Mutating an antibody Fv against Cas2

The starting design is an antibody Fv that sits across helices and adjoining loops of the CRISPR-associated protein Cas2 from Spirochaetales. Every structure and binding outcome here is computed, with nothing measured in an assay.

Target: MFVSIALDPGSEERARELSNLLAQYGFEKIQRGLWESAIVSPATLSRVKRDLDRATDAFDRIRIYQFPLEGTLVLSTLKDKKWRRLVARGGQEKTISVQTTRIVKRK

Starting design: VH: QVQLVQSGAEVKKPGASVKVSCKASGYTFTSYYMQWVRQAPGQGLEWMGEINPYFGFTEYTENFKDRVTMTRDTSTSTVYMELSSLRSEDTAVYYCARNDFIGQEFTGFAVWGQGTLVTVSS VL: DIQMTQSPSSLSASVGDRVTITCGASENNWYEFNWYQQKPGKAPKLLIYGTNNLVDGVPSRFSGSGSGTDFTLTISSLQPEDFATYYCQNYSGDSFTFGQGTKVEIK

Predicted starting complex, target first:
């Protein structure tokens, strides 16, 4: 499934810790405080939530958006004053729309 | 190249403790969980638990929860598994193994240490 | 915790035979299954991950299938190097469980 995680850490040290945690699970930092994975499983997401709970306290806030595996998700990103469109499907190599091609490869 | 190298074989008496080391190389040590699995002679594989080398988070199965302690030393890229109150039934080969959690299909233990034989005898 | 039942505990087969090993879980909870081969004196070797994905370098005669609580490893044409013990493994997010093993012997 595609998962987007928004972080509001209570400190810069906590931000580093949570960045390392999400990197352990293959999440990509999209921008400050926003991490995404197109290939995380429900079992792994449950594990991520457990670790996030262990690593945080009442001064941290986290929001998670979960999108079904069989769905097609269209993302729009403004970077370098250009809009780019990404089309994501969970757990597969993707051919993406006219403006941007993003390949999520499994080894 | 990713490699896990374990400490040598040990012989212990009942009631003692053993501490097995697992040194990682060829990858970023703190980016991956480390798993521990044992195998008694002629028996199957038994998952014992795991450690997150970055945070030090551990998870142990109920069978080992009261007797096992897993630690790490990030300066040497080494994980340790200590099993206390040893019994003859603890005679086994102990393996460290690495997996990752990237994607729903990559949770298999692809990299294993060579194993450490621990013999518990009076 | 998840109970795993692997069957049979042993089997005898001839080179060229089709071999099927089954693994059942006590619960259907979107769990992932991995399969390992182990030869005497060696660490286990991962063959199949995520139920049906073949590890690079593993011969194509190995395949995995299954859904819900019932999972299968198949060797389409048994070769002399395939005589070994095979283990299934379930991943449930916060834990892993191995099946009891299946010893494949020369008939």

Numbering is sequential along each chain. Binder residues are marked heavy or light; the rest belong to the target. Heavy Y33, E50 and E59 meet the charged patch of R47, R50, D51 and R54. Nearby, heavy F55 covers L21, heavy F101 lies against Y25, and light Y91 hydrogen-bonds to T44.

Problem 1. Heavy Y33 leans on R47 and hydrogen-bonds to R50 and D51, heavy F57 covers D51, R54 and A55, and light D94 grazes R47 and R50. Is heavy Y33→F + heavy F57→L + light D94→K predicted to outperform the starting design?

Solution. No, it underperforms badly. The model cannot place this mutant reliably, so no new contacts can be read. Losing the tyrosine hydroxyl is one possible cause.

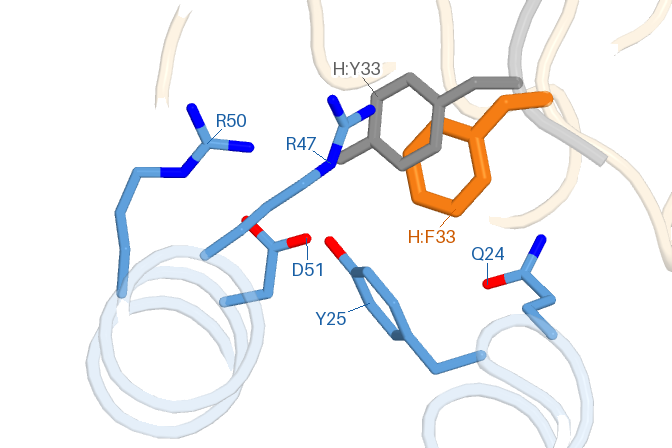
Heavy Y33→F near R47, R50 and D51, with the old side chain gray, the new one orange and target residues blue. Only one of the repeated predictions is pictured each time, with dashes for its possible hydrogen bonds; a bond that most other predictions lack is treated as absent in the text.

Problem 2. Heavy Q104 rests on S41, while its CDR-H3 neighbor heavy E105 has no lasting contact. Is heavy Q104→G + heavy E105→Q a stronger or weaker binder than the running best?

Solution. Stronger, by prediction, and both mutations carry forward. The pose shifts, and the heavy G104 backbone hydrogen-bonds to T44 and the Y25 backbone. Heavy Q105 grazes I39, the heavy G103 backbone bonds to S37, and light W30 meets P42. Glycine may let the loop approach more closely, though neither mutation is tested alone.

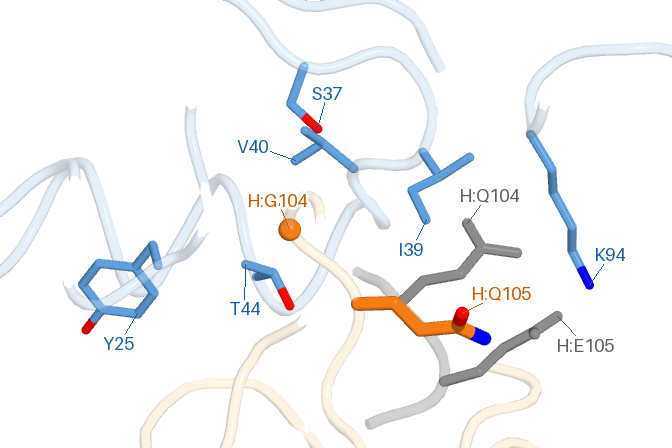
Heavy Q104→G + heavy E105→Q near Y25, S37, I39 and T44, with the old binder laid onto the new pose.

Problem 3. Heavy F101 lies against Y25, T44 and R47, and heavy F106 brushes T44. Is heavy F101→L + heavy F106→K a poorer binder than the running best?

Solution. Yes, far poorer in the model. The leucine keeps only Y25, the lysine finds no steady partner, and the shifted pose loses the backbone bonds to Y25 and S37. One or both rings probably brace CDR-H3.

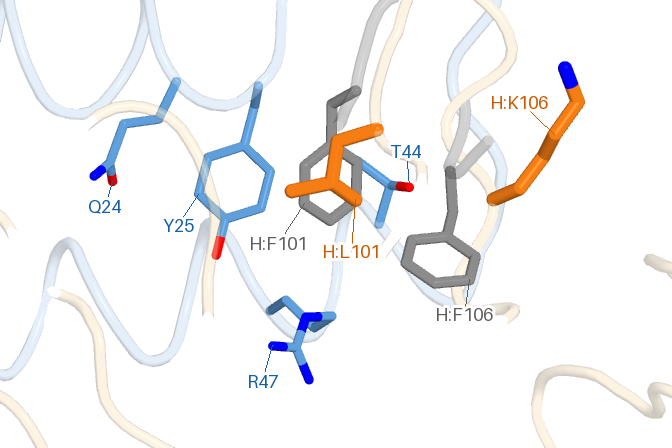
Heavy F101→L + heavy F106→K near Y25, T44 and R47.

Problem 4. Heavy I102 grazes I39, and light W30 rests on P42. Does heavy I102→L + light W30→D outperform the running best?

Solution. No, predicted performance is on par, so neither mutation is kept. The leucine reaches R106 and K107 at the target's tail, while the aspartate leaves P42. Either these contacts matter little or the changes offset each other.

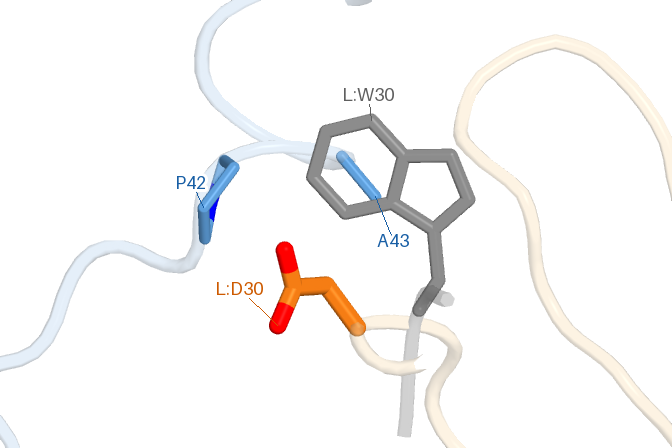
Light W30→D near P42 and A43.

Problem 5. Heavy Y54 lies along E17 and N20, hydrogen-bonding to the latter, and heavy G104 bonds to Y25 and T44. Is heavy Y54→S + heavy G104→F a stronger or weaker binder than the running best?

Solution. Much weaker, as computed. The serine only brushes Q24, and the phenylalanine meets I39 but loses both backbone bonds. Removing a ring from CDR-H2 and crowding CDR-H3 could each contribute.

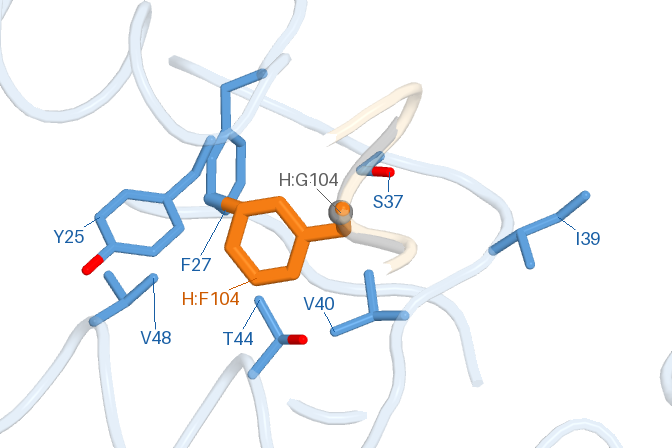
Heavy G104→F near Y25, I39 and T44.

Problem 6. Heavy S31 grazes Q24, heavy F57 covers D51, R54 and A55, and the heavy G103 backbone bonds to S37. Is heavy S31→L + heavy F57→W + heavy G103→R a poorer binder than the running best?

Solution. No, it is predicted to bind better and becomes the running best. The leucine skims N20, A23 and Q24, the tryptophan covers the same patch as before, and the arginine keeps the S37 bond while lying against I39. Backbone bonds form from heavy T30 to N20 and heavy G104 to S37, although heavy Y54 loses its N20 bond. Larger side chains may fill the interface better, but the credit cannot be divided.

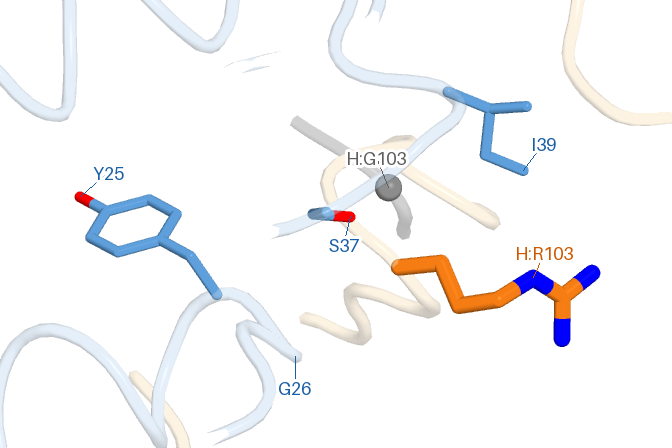
Heavy G103→R near S37 and I39.

Problem 7. Heavy Y54 lies along E17 and N20, heavy I102 grazes I39, and light S92 brushes A43. Does heavy Y54→F + heavy I102→S + light S92→Q outperform the running best?

Solution. No, the model puts them level. The phenylalanine keeps E17 and N20, and the other two positions stay marginal. This tyrosine's hydroxyl appears dispensable.

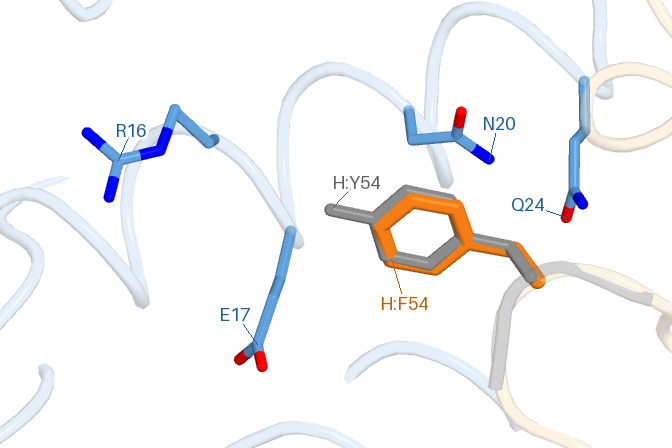
Heavy Y54→F near E17 and N20.

Problem 8. Heavy Y33 bonds to R50 and D51, heavy E50 forms salt bridges with R47 and R50, and light Y31 has no steady partner. Is heavy Y33→T + heavy E50→Y + light Y31→K a stronger or weaker binder than the running best?

Solution. Weaker, by prediction. The threonine merely grazes Q24, and the lysine stays unengaged. Heavy Y50 hydrogen-bonds to both arginines but cannot balance their charge, and heavy E59 switches its salt bridge from R54 to R50. A poorer match to the charged patch is the likely cost.

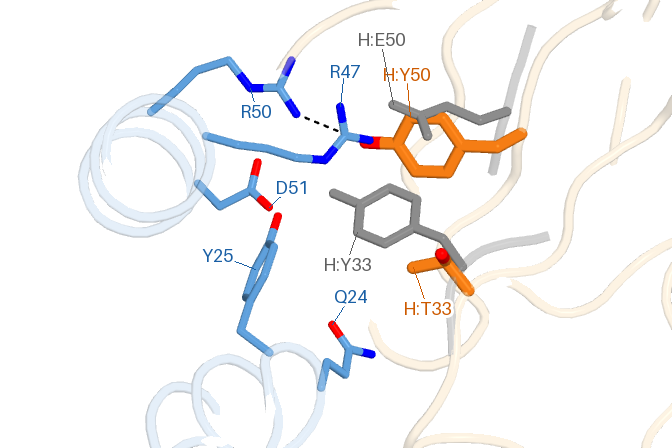
Heavy Y33→T + heavy E50→Y near R47, R50 and D51.

Problem 9. Heavy F55 nestles against E17, L21 and A55, heavy E59 forms a salt bridge with R54, and light N28 has no lasting contact. Is heavy F55→G + heavy E59→S + light N28→K a poorer binder than the running best?

Solution. Yes, it is expected to be far poorer. Neither the glycine nor the lysine engages the target, and the serine offers R54 only a hydrogen bond. Lost hydrophobic burial and lost charge pairing plausibly add up.

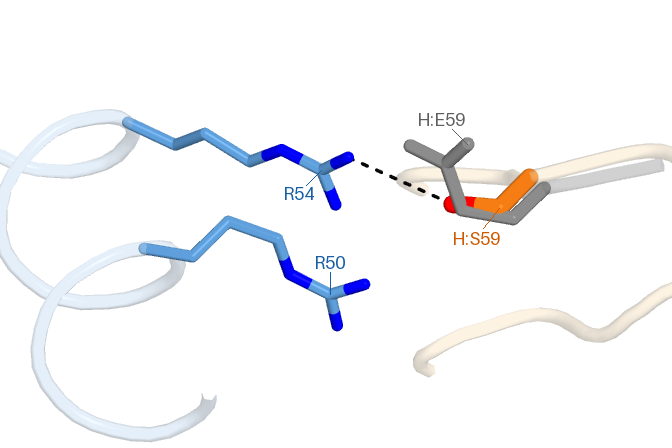
Heavy E59→S near R50 and R54.

Problem 10. Light E32 hydrogen-bonds to S41, and light T51 has no steady partner. Does light E32→N + light T51→A outperform the running best?

Solution. No, computed binding is about the same. The asparagine just brushes S41 and the alanine adds no contact, suggesting that the S41 bond contributes little.

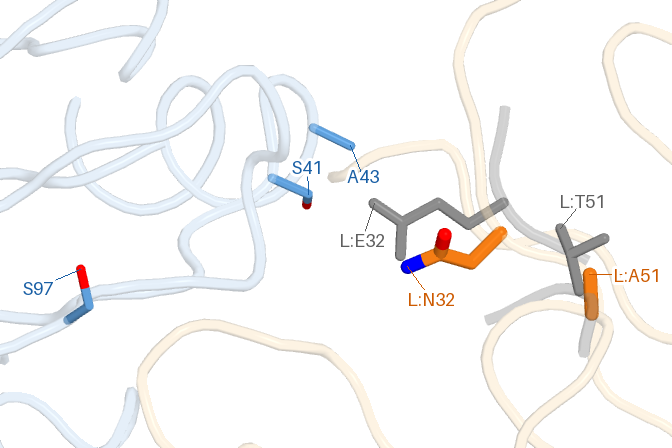
Light E32→N + light T51→A near S41 and A43.

Problem 11. Heavy Y33 bonds to R50 and D51, heavy F55 touches E17, L21 and A55, and heavy F101 rests on Y25 and T44. Is heavy Y33→F + heavy F55→L + heavy F101→Y a stronger or weaker binder than the running best?

Solution. Weaker in the model. Heavy F33 lies against Q24 and Y25 without the old hydrogen bonds, and the leucine misses A55. Heavy Y101 adds a bond to R47, apparently too little to compensate.

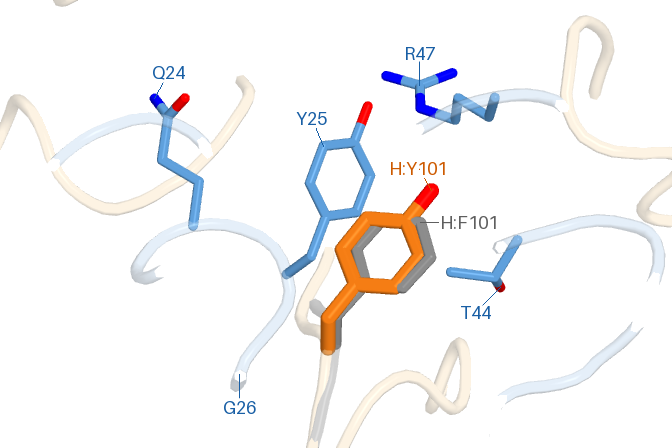
Heavy F101→Y near Y25, T44 and R47.

Problem 12. Heavy L31 skims N20, A23 and Q24, light W30 rests on P42, and light Y31 is unengaged. Is heavy L31→K + light W30→Y + light Y31→N a poorer binder than the running best?

Solution. No, it is predicted to be equivalent. The lysine skims A23 and Q24, the tyrosine keeps P42, and the asparagine finds no partner. These positions seem peripheral enough to accept varied chemistry.

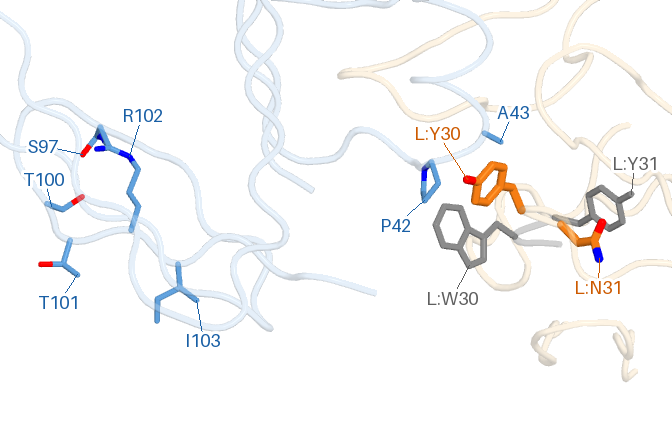
Light W30→Y + light Y31→N near P42 and A43.

Problem 13. Heavy Y33 bonds to R50 and D51, and light S92 brushes A43. Does heavy Y33→P + light S92→Q outperform the running best?

Solution. No, it is predicted to underperform. The proline only grazes R47, while the glutamine still brushes A43. Because light S92→Q is tolerated in Problem 7, replacing the tyrosine is the likelier cause.

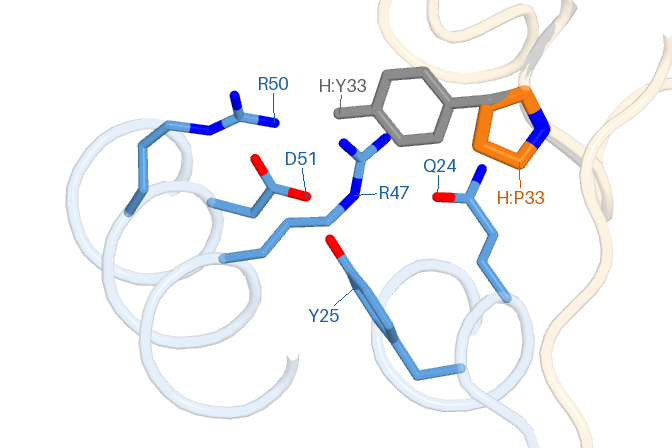
Heavy Y33→P near R47, R50 and D51.

Problem 14. Heavy Y54 lies along E17 and N20, light W30 rests on P42, and light S92 brushes A43. Is heavy Y54→F + light W30→G + light S92→L a stronger or weaker binder than the running best?

Solution. Neither, as modelled. The phenylalanine and leucine preserve the old contacts, while the glycine gives up P42. As in Problem 4, that contact looks optional.

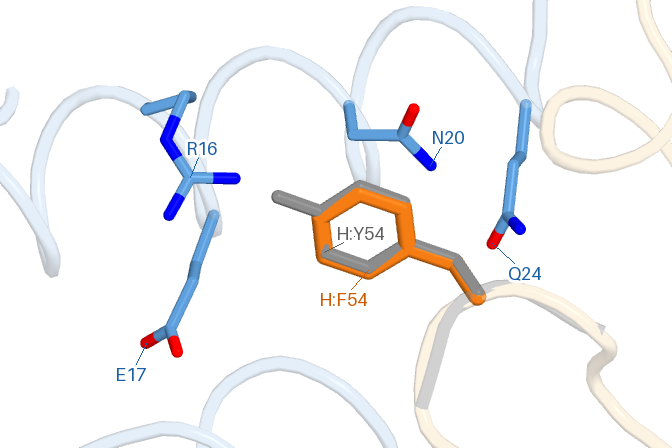
Heavy Y54→F near R16, E17, N20 and Q24.

Problem 15. Heavy Y33 bonds to R50 and D51, heavy N52 bonds to Q24, and light Y31 is unengaged. Is heavy Y33→I + heavy N52→K + light Y31→Q a poorer binder than the running best?

Solution. Yes, predicted binding is poorer. The isoleucine settles against Q24 and Y25, and the glutamine stays unengaged. The lysine forms a salt bridge with D51 but sits close to R47, and heavy E50 loses its bridge to R50. Repulsion and lost bonds probably outweigh the new pairing.

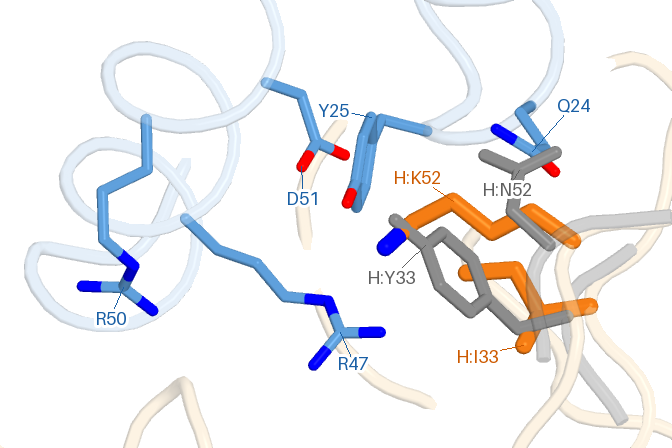
Heavy Y33→I + heavy N52→K near Q24, R47, R50 and D51.

The overall best is the mutant from Problem 6, predicted to bind far better than the start. It carries heavy S31→L + heavy F57→W + heavy G103→R + heavy Q104→G + heavy E105→Q.

Final design: VH: QVQLVQSGAEVKKPGASVKVSCKASGYTFTLYYMQWVRQAPGQGLEWMGEINPYFGWTEYTENFKDRVTMTRDTSTSTVYMELSSLRSEDTAVYYCARNDFIRGQFTGFAVWGQGTLVTVSS VL: DIQMTQSPSSLSASVGDRVTITCGASENNWYEFNWYQQKPGKAPKLLIYGTNNLVDGVPSRFSGSGSGTDFTLTISSLQPEDFATYYCQNYSGDSFTFGQGTKVEIK

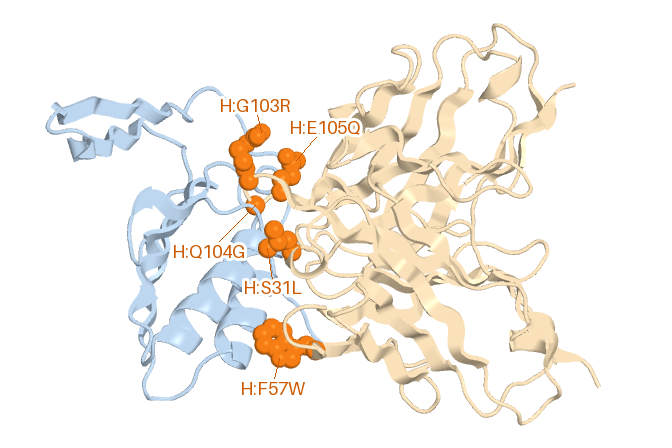
The final complex, with the target pale blue, the binder pale orange and mutated side chains as orange spheres.

At the target's charged patch, the predictions favor tyrosine at heavy 33, whose hydroxyl can reach R50 and D51, and acidic residues at heavy 50 and 59 facing the arginines. They favor aromatic rings at heavy 54, 55, 57 and 101 against the helices, and glycine at heavy 104 for backbone bonds to Y25, S37 and T44, with heavy R103 and Q105 against I39.

They disfavor replacing heavy Y33, stripping those rings, adding bulk at heavy 104 or placing positive charge beside R47, while heavy 31 and 102 and light 30, 32 and 92 look tolerant. Every mutant combines mutations, so each preference remains an inference.